The target was an MJ1316 RNA cyclic group end recognition domain-containing protein from a Candidatus Woesearchaeota archaeon, possibly just one domain of it. The binder was a nanobody, numbered here sequentially rather than by an antibody scheme. All structures and changes in binding were computed, and none was measured.

Target sequence: MQTIRELLNKIRWDKKENPKEYTIGYLDRVKNRIIKLPLDELEELKTADFSFTIYDEQGHSHQIPFHRIKRVWKKNVLVWERKGLFLE

Starting nanobody: QVQLVESGGGLVQPGGSLRLSCAASGFTFEDYRMNWYRQVPGQGLEWVTSIFLSGRTLYADSVKGRFTVSRDNPKSTVSLQMNSLKPEDTGVYYCMAFRVFSPENKHWGQGTQVTVSS

The starting design used all three binding loops. In CDR1, D31 formed a salt bridge with the target's K20, and R33 hydrogen-bonded to the backbone of target L42. CDR2 lay along the target's K20, D40, E41 and Y55. In CDR3, F101 sat in a largely hydrophobic patch, while V100 and P103 touched target E44 and W13. Each trial was built on the incumbent, the best design so far, and compared with it.

## Trial 1: S54R, L58Y, F101N

In CDR2, S54 had hydrogen-bonded to target E41 and L58 had rested on target Y55. F101 had contacted the target's R12, P19, L39, L42 and L45. Predicted binding was reduced, and the variant had no reliable placement. A polar asparagine would be a poor match for those leucines, but any of the swaps could have been responsible.

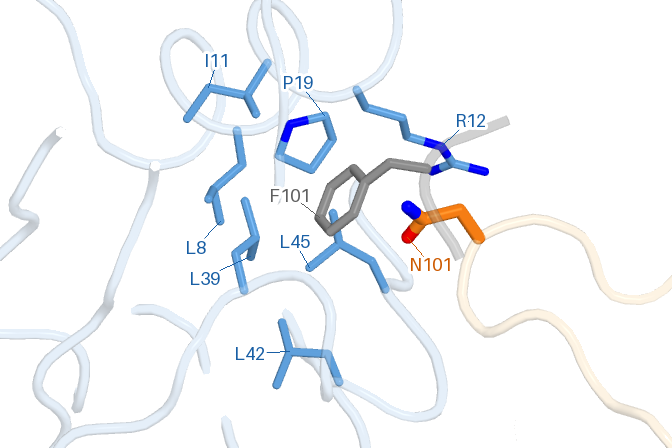
F101N near target R12, P19, L39, L42 and L45, with the old side chain gray, the new one orange and target residues blue. Here and below, any dashes link polar atoms that lie close in one sampled model; the description keeps to bonds found in a majority of the models.

## Trial 2: S102K

S102, in CDR3, had made no lasting contact with the target. Predicted binding was essentially unchanged, and the swap was not kept. The lysine found no steady partner either, which probably explains the tie.

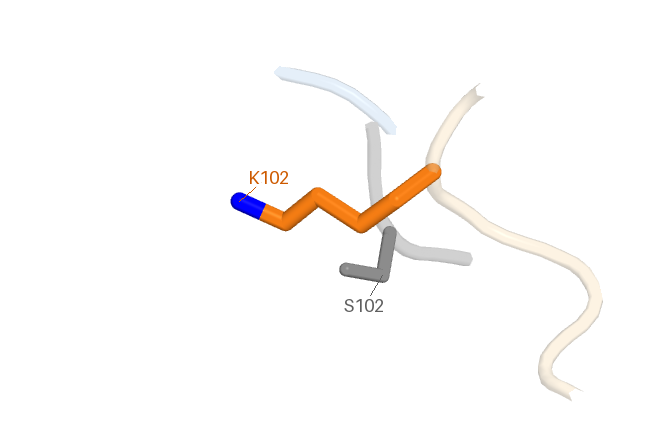
S102K, with no target residue near enough to draw.

## Trial 3: R56S, L58S, F98N

R56, in CDR2, had hydrogen-bonded to the backbone of target Y55, and L58 had leaned on the same tyrosine. F98, in CDR3, had grazed target E43. The variant underperformed in silico and could not be placed with confidence. Shortening both neighbours of the tyrosine may have cost too much contact, though the swaps were not separated.

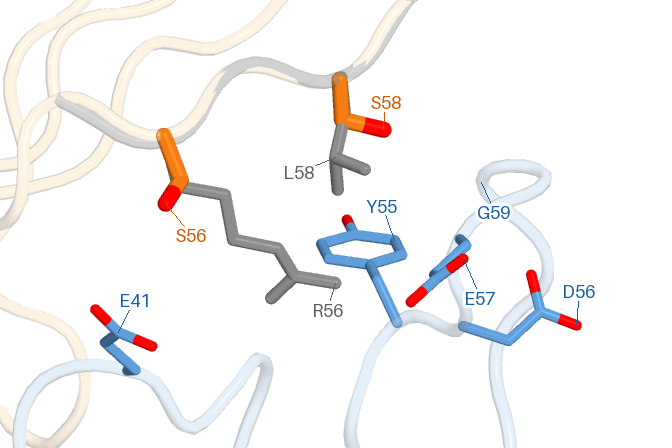
R56S and L58S overlaid on the incumbent's pose, near target E41, Y55, D56, E57 and G59.

## Trial 4: L53P, R56L

L53, in CDR2, had lain against the target's K20 and D40, and R56 had bonded to the backbone of target Y55. Predicted binding was weaker. No dependable pose emerged, so the contacts could not show which swap was responsible.

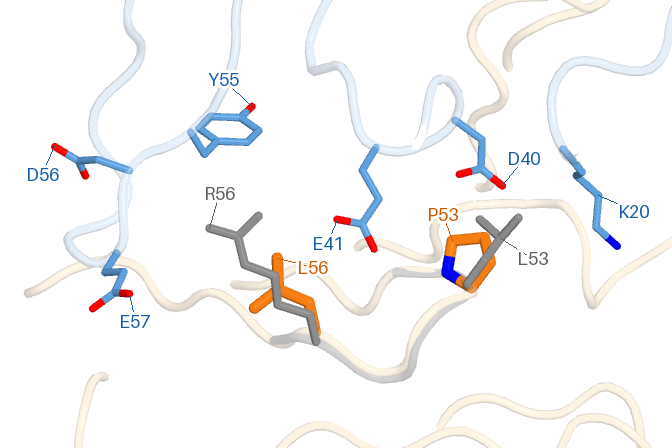
R56L and L53P overlaid on the incumbent's pose, near target K20, D40, E41 and Y55.

## Trial 5: F52L, R56D, F98M

F52, in CDR2, had covered target E41, R56 had reached the backbone of target Y55, and F98 had brushed target E43. By the model, this variant was less likely to bind, and its position was uncertain. An aspartate might be repelled by the target's nearby E41, D56 and E57, but it was not tested alone.

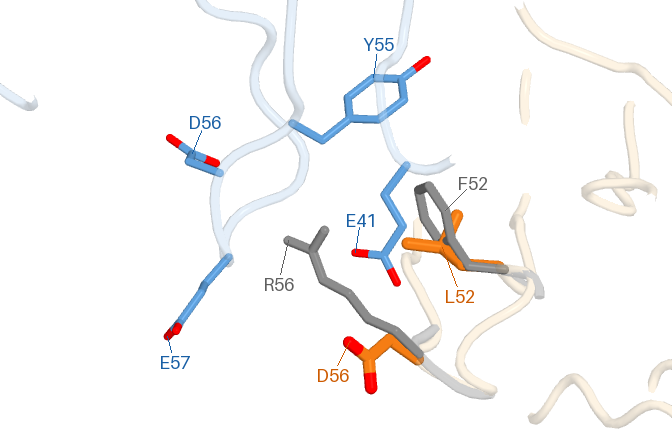
R56D and F52L overlaid on the incumbent's pose, near target E41, Y55, D56 and E57.

## Trial 6: F52L, F101M, S102K

F52 had rested on target E41, F101 had occupied the hydrophobic patch, and S102 had lacked a partner. Predicted binding improved, and all three swaps entered the incumbent.

L52 now touched target Y55. M101 stayed in the patch, gaining target I11 and giving up L42. K102 lay along target R12 and P19 and hydrogen-bonded to the backbone of target I11, R12 and D14, around the end of a helix, where exposed carbonyls suit a positive charge. Elsewhere, R99 gained a salt bridge to target D40, R56 added contacts with target Y55 and D56, and L53 left target K20. Since S102K alone had made no difference, the flexible methionine or the smaller L52 may have let the lysine settle.

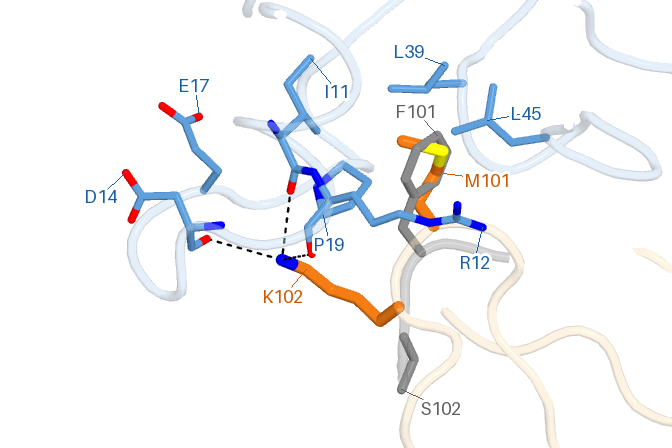
F101M and S102K among target I11, R12, D14, E17, P19, L39 and L45.

## Trial 7: V100G

V100, in CDR3, had touched the target's D40 and E44, and its backbone had hydrogen-bonded to target R12. The swap reduced predicted binding and left no trustworthy pose. Glycine removes the side chain and frees the backbone, which may have loosened the loop carrying M101 and K102.

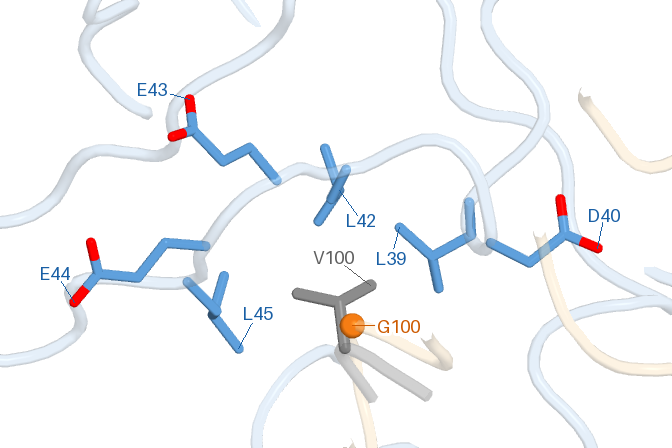
V100G near target L39, D40, L42, E43, E44 and L45.

## Trial 8: R56Y

R56 had lain against target Y55 and bonded to the backbone of target Y55 and D56. The tyrosine variant underperformed in silico. Y56 held no steady contact, and L52 also lost its hold on target Y55, suggesting that a rigid ring fitted this edge poorly.

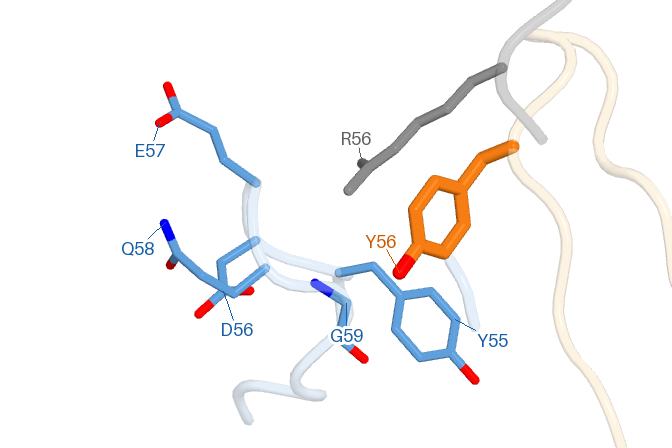
R56Y beside target Y55, D56, E57, Q58 and G59.

## Trial 9: K102F

K102 had bonded to the backbone of target I11, R12 and D14 while lying on target R12 and P19. Predicted binding was far weaker, with no credible placement. A phenylalanine side chain cannot donate hydrogen bonds, and its bulk probably did not suit this polar helix end.

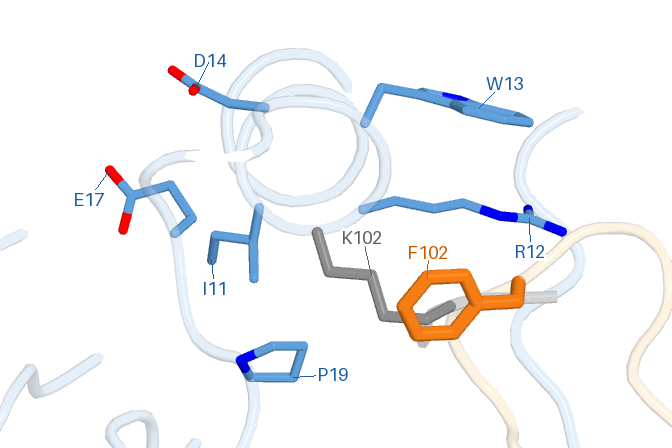
K102F near target I11, R12, W13, D14, E17 and P19.

## Trial 10: R33H

R33 had hydrogen-bonded to the backbone of target L42. With histidine there, predicted binding was reduced. H33 kept that bond, added one to the backbone of target D40 and touched target E41, but V100 lost its backbone bond to target R12. The added contacts may not have made up for losing a positive charge beside an acidic surface.

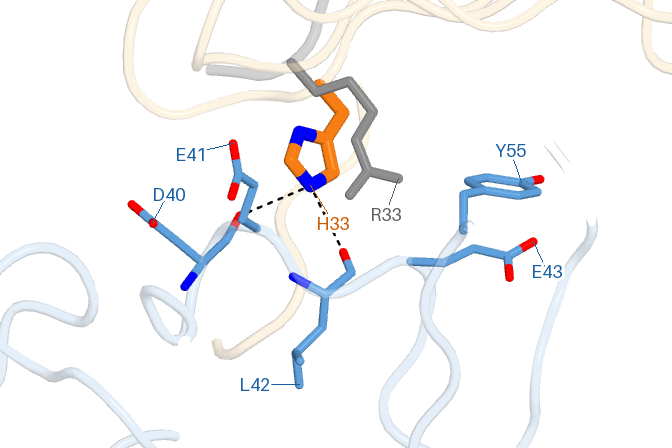
R33H near target D40, E41, L42, E43 and Y55.

## Trial 11: E30V

E30, in CDR1, had only skimmed target K20. Predicted binding stayed about level, and the incumbent stood. V30 skimmed the same lysine, so this position seemed peripheral. R56 lost its contacts with target Y55 at no evident cost.

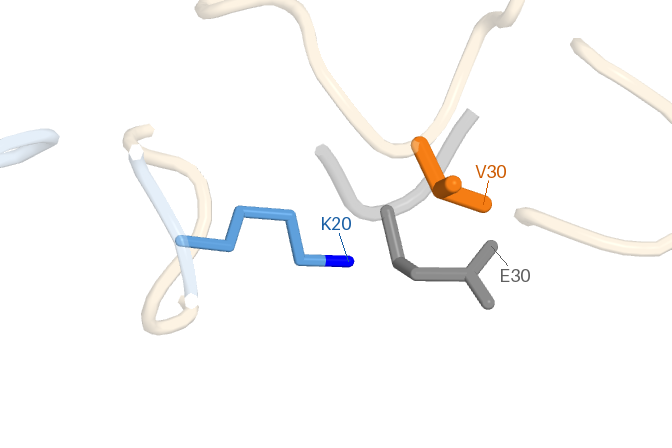
E30V beside target K20.

## Trial 12: L53P

L53 had rested against target D40. The proline variant outperformed in silico and became the incumbent. P53 only brushed target D40 and E41, while R33 gained contact with target Y55 and K102 lost its bond to target D14. These shifts did not clearly explain the gain, though proline may have stiffened CDR2 in a useful shape. The same swap had been part of a losing pair in trial 4, on a different background.

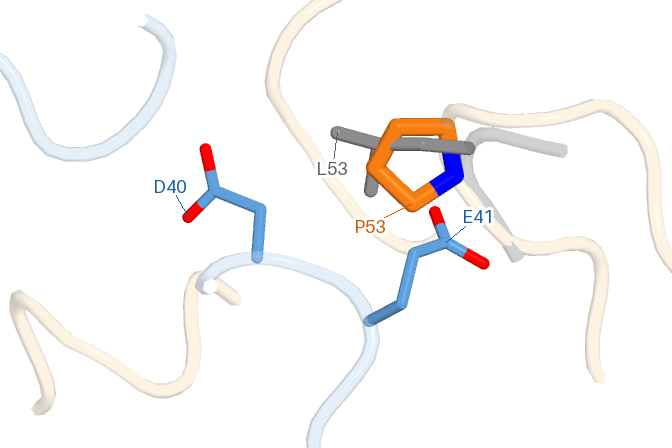
L53P beside target D40 and E41.

## Trial 13: R33K, L52I

R33 had bonded to the backbone of target L42 and had both touched and hydrogen-bonded to target Y55. L52 had lain against target E41 and Y55. The pair made binding less likely, by the model.

K33 kept only the bond to the tyrosine, and I52 barely reached either partner. L58 gained contact with target G59 and P103 with target W13, but K102 lost its bonds to target I11 and R12 and its contact with P19. Either swap, though chemically conservative, may have shifted the whole nanobody.

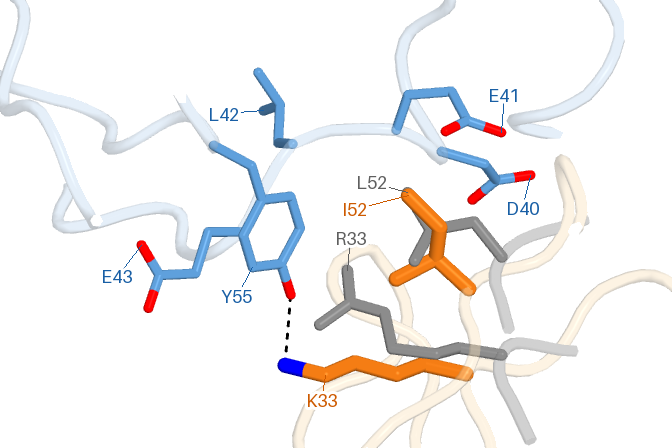
R33K and L52I near target D40, E41, L42, E43 and Y55.

## Trial 14: E104N

E104, in CDR3, had made glancing contact with target W13. Predicted binding was unchanged, and the swap was set aside. N104 touched the tryptophan just as lightly, so the charge appeared to matter little.

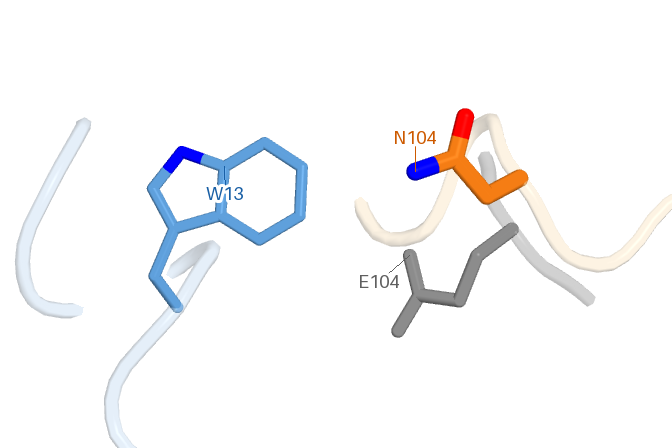
E104N beside target W13.

## Trial 15: F98N

F98 had no steady target contact in the incumbent. Predicted binding was stronger with asparagine, which was carried forward. N98 had no steady contact either. K102 regained its bond to the backbone of target D14, while R33 stopped leaning on target Y55 and V100 lost its backbone bond to target R12. The benefit was probably indirect, perhaps through the shape of CDR3.

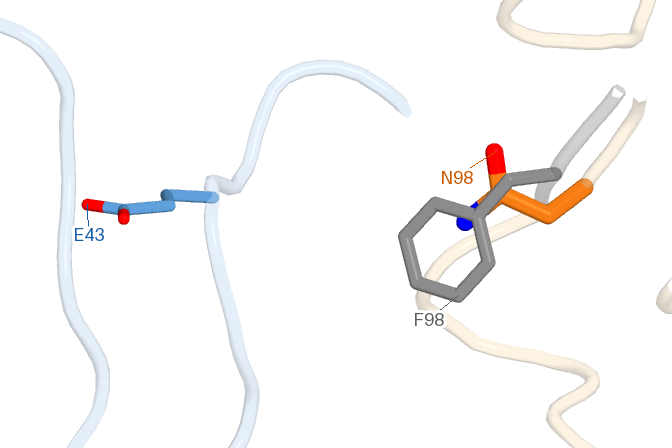
F98N near target E43.

## Trial 16: P53R

P53 had lightly touched target D40 and E41. Predicted binding was sharply reduced, and no convincing pose remained. Those acidic neighbours might seem to invite arginine, but its length may have crowded the site or brought its charge near target K20. Any stiffening from proline was also lost.

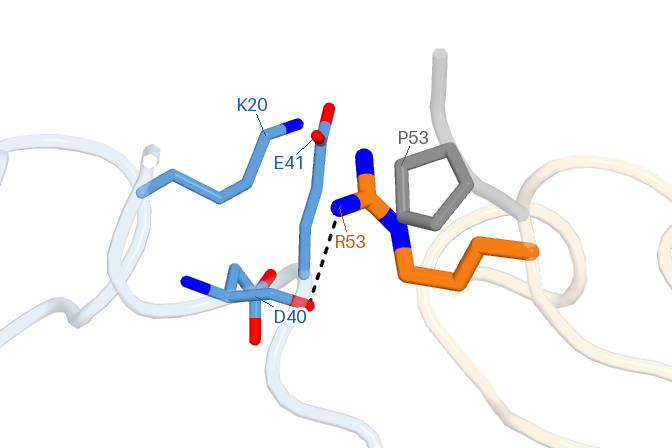
P53R near target K20, D40 and E41.

## Trial 17: R56L, L58S

R56 had bonded to the backbone of target Y55 and D56, and both it and L58 had rested on that tyrosine. The variant outperformed in silico and replaced the incumbent.

L56 kept a nonpolar contact with target Y55. S58 touched target Y55 and G59 and hydrogen-bonded to the glycine's backbone. R33 gained a bond to the backbone of target E43 and lost one to Y55, and V100 left target D40. The smaller side chains may have let CDR2 sit closer. Each swap had appeared in an earlier losing combination, and neither could be credited alone.

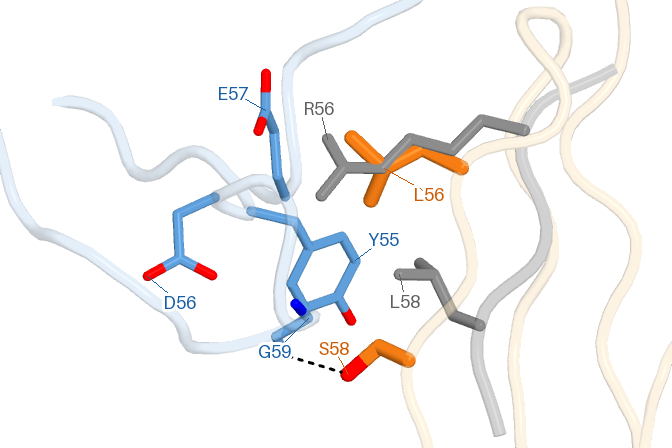
R56L and L58S beside target Y55, D56, E57 and G59.

## Trial 18: E104N

E104 still only grazed target W13. On this background too, the swap left predicted binding about the same and was not kept. N104 made the same faint contact, again suggesting a position at the rim.

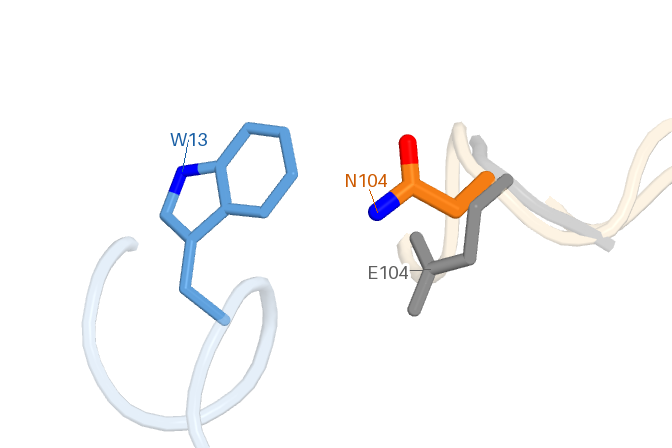
E104N next to target W13.

## The overall best design

The design from trial 17 was the best, carrying F52L, L53P, R56L, L58S, F98N, F101M and S102K. Its predicted binding was far stronger than that of the start, although the modelled interface was only moderately confident.

Final nanobody: QVQLVESGGGLVQPGGSLRLSCAASGFTFEDYRMNWYRQVPGQGLEWVTSILPSGLTSYADSVKGRFTVSRDNPKSTVSLQMNSLKPEDTGVYYCMANRVMKPENKHWGQGTQVTVSS

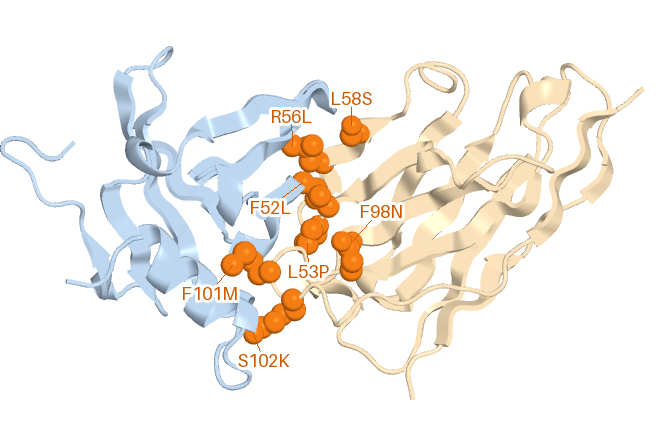
The final complex, with the target pale blue, the binder pale orange and side chains that differ from the start as orange spheres.

## What this target wants

The predictions favored a CDR3 with a hydrophobic side chain at 101, finally methionine, against the target's I11, R12, P19, L39 and L45. Beside it they favored lysine at 102, bonding to the backbone of target I11, R12, D14 and E17, though lysine alone did nothing for the starting design. V100 on target L42 and E44, R99 paired with target D40, and P103 on target R12 and W13 completed this part of the interface. Asparagine was preferred to phenylalanine at 98.

In CDR2, the favored combination was compact: leucines at 52 and 56 against target Y55, proline at 53, and serines at 54 and 58 bonding to target E41 and G59. CDR1 contributed D31, paired with target K20, and R33, bonded to the backbone of target E43.

The predictions argued most strongly against phenylalanine at binder position 102 and arginine at 53, and also against glycine at 100, tyrosine at 56 and histidine at 33. Positions 30 and 104 tolerated the swaps tried. Several retained swaps had first appeared in losing combinations, so the predictions favored judging each side chain together with its neighbours.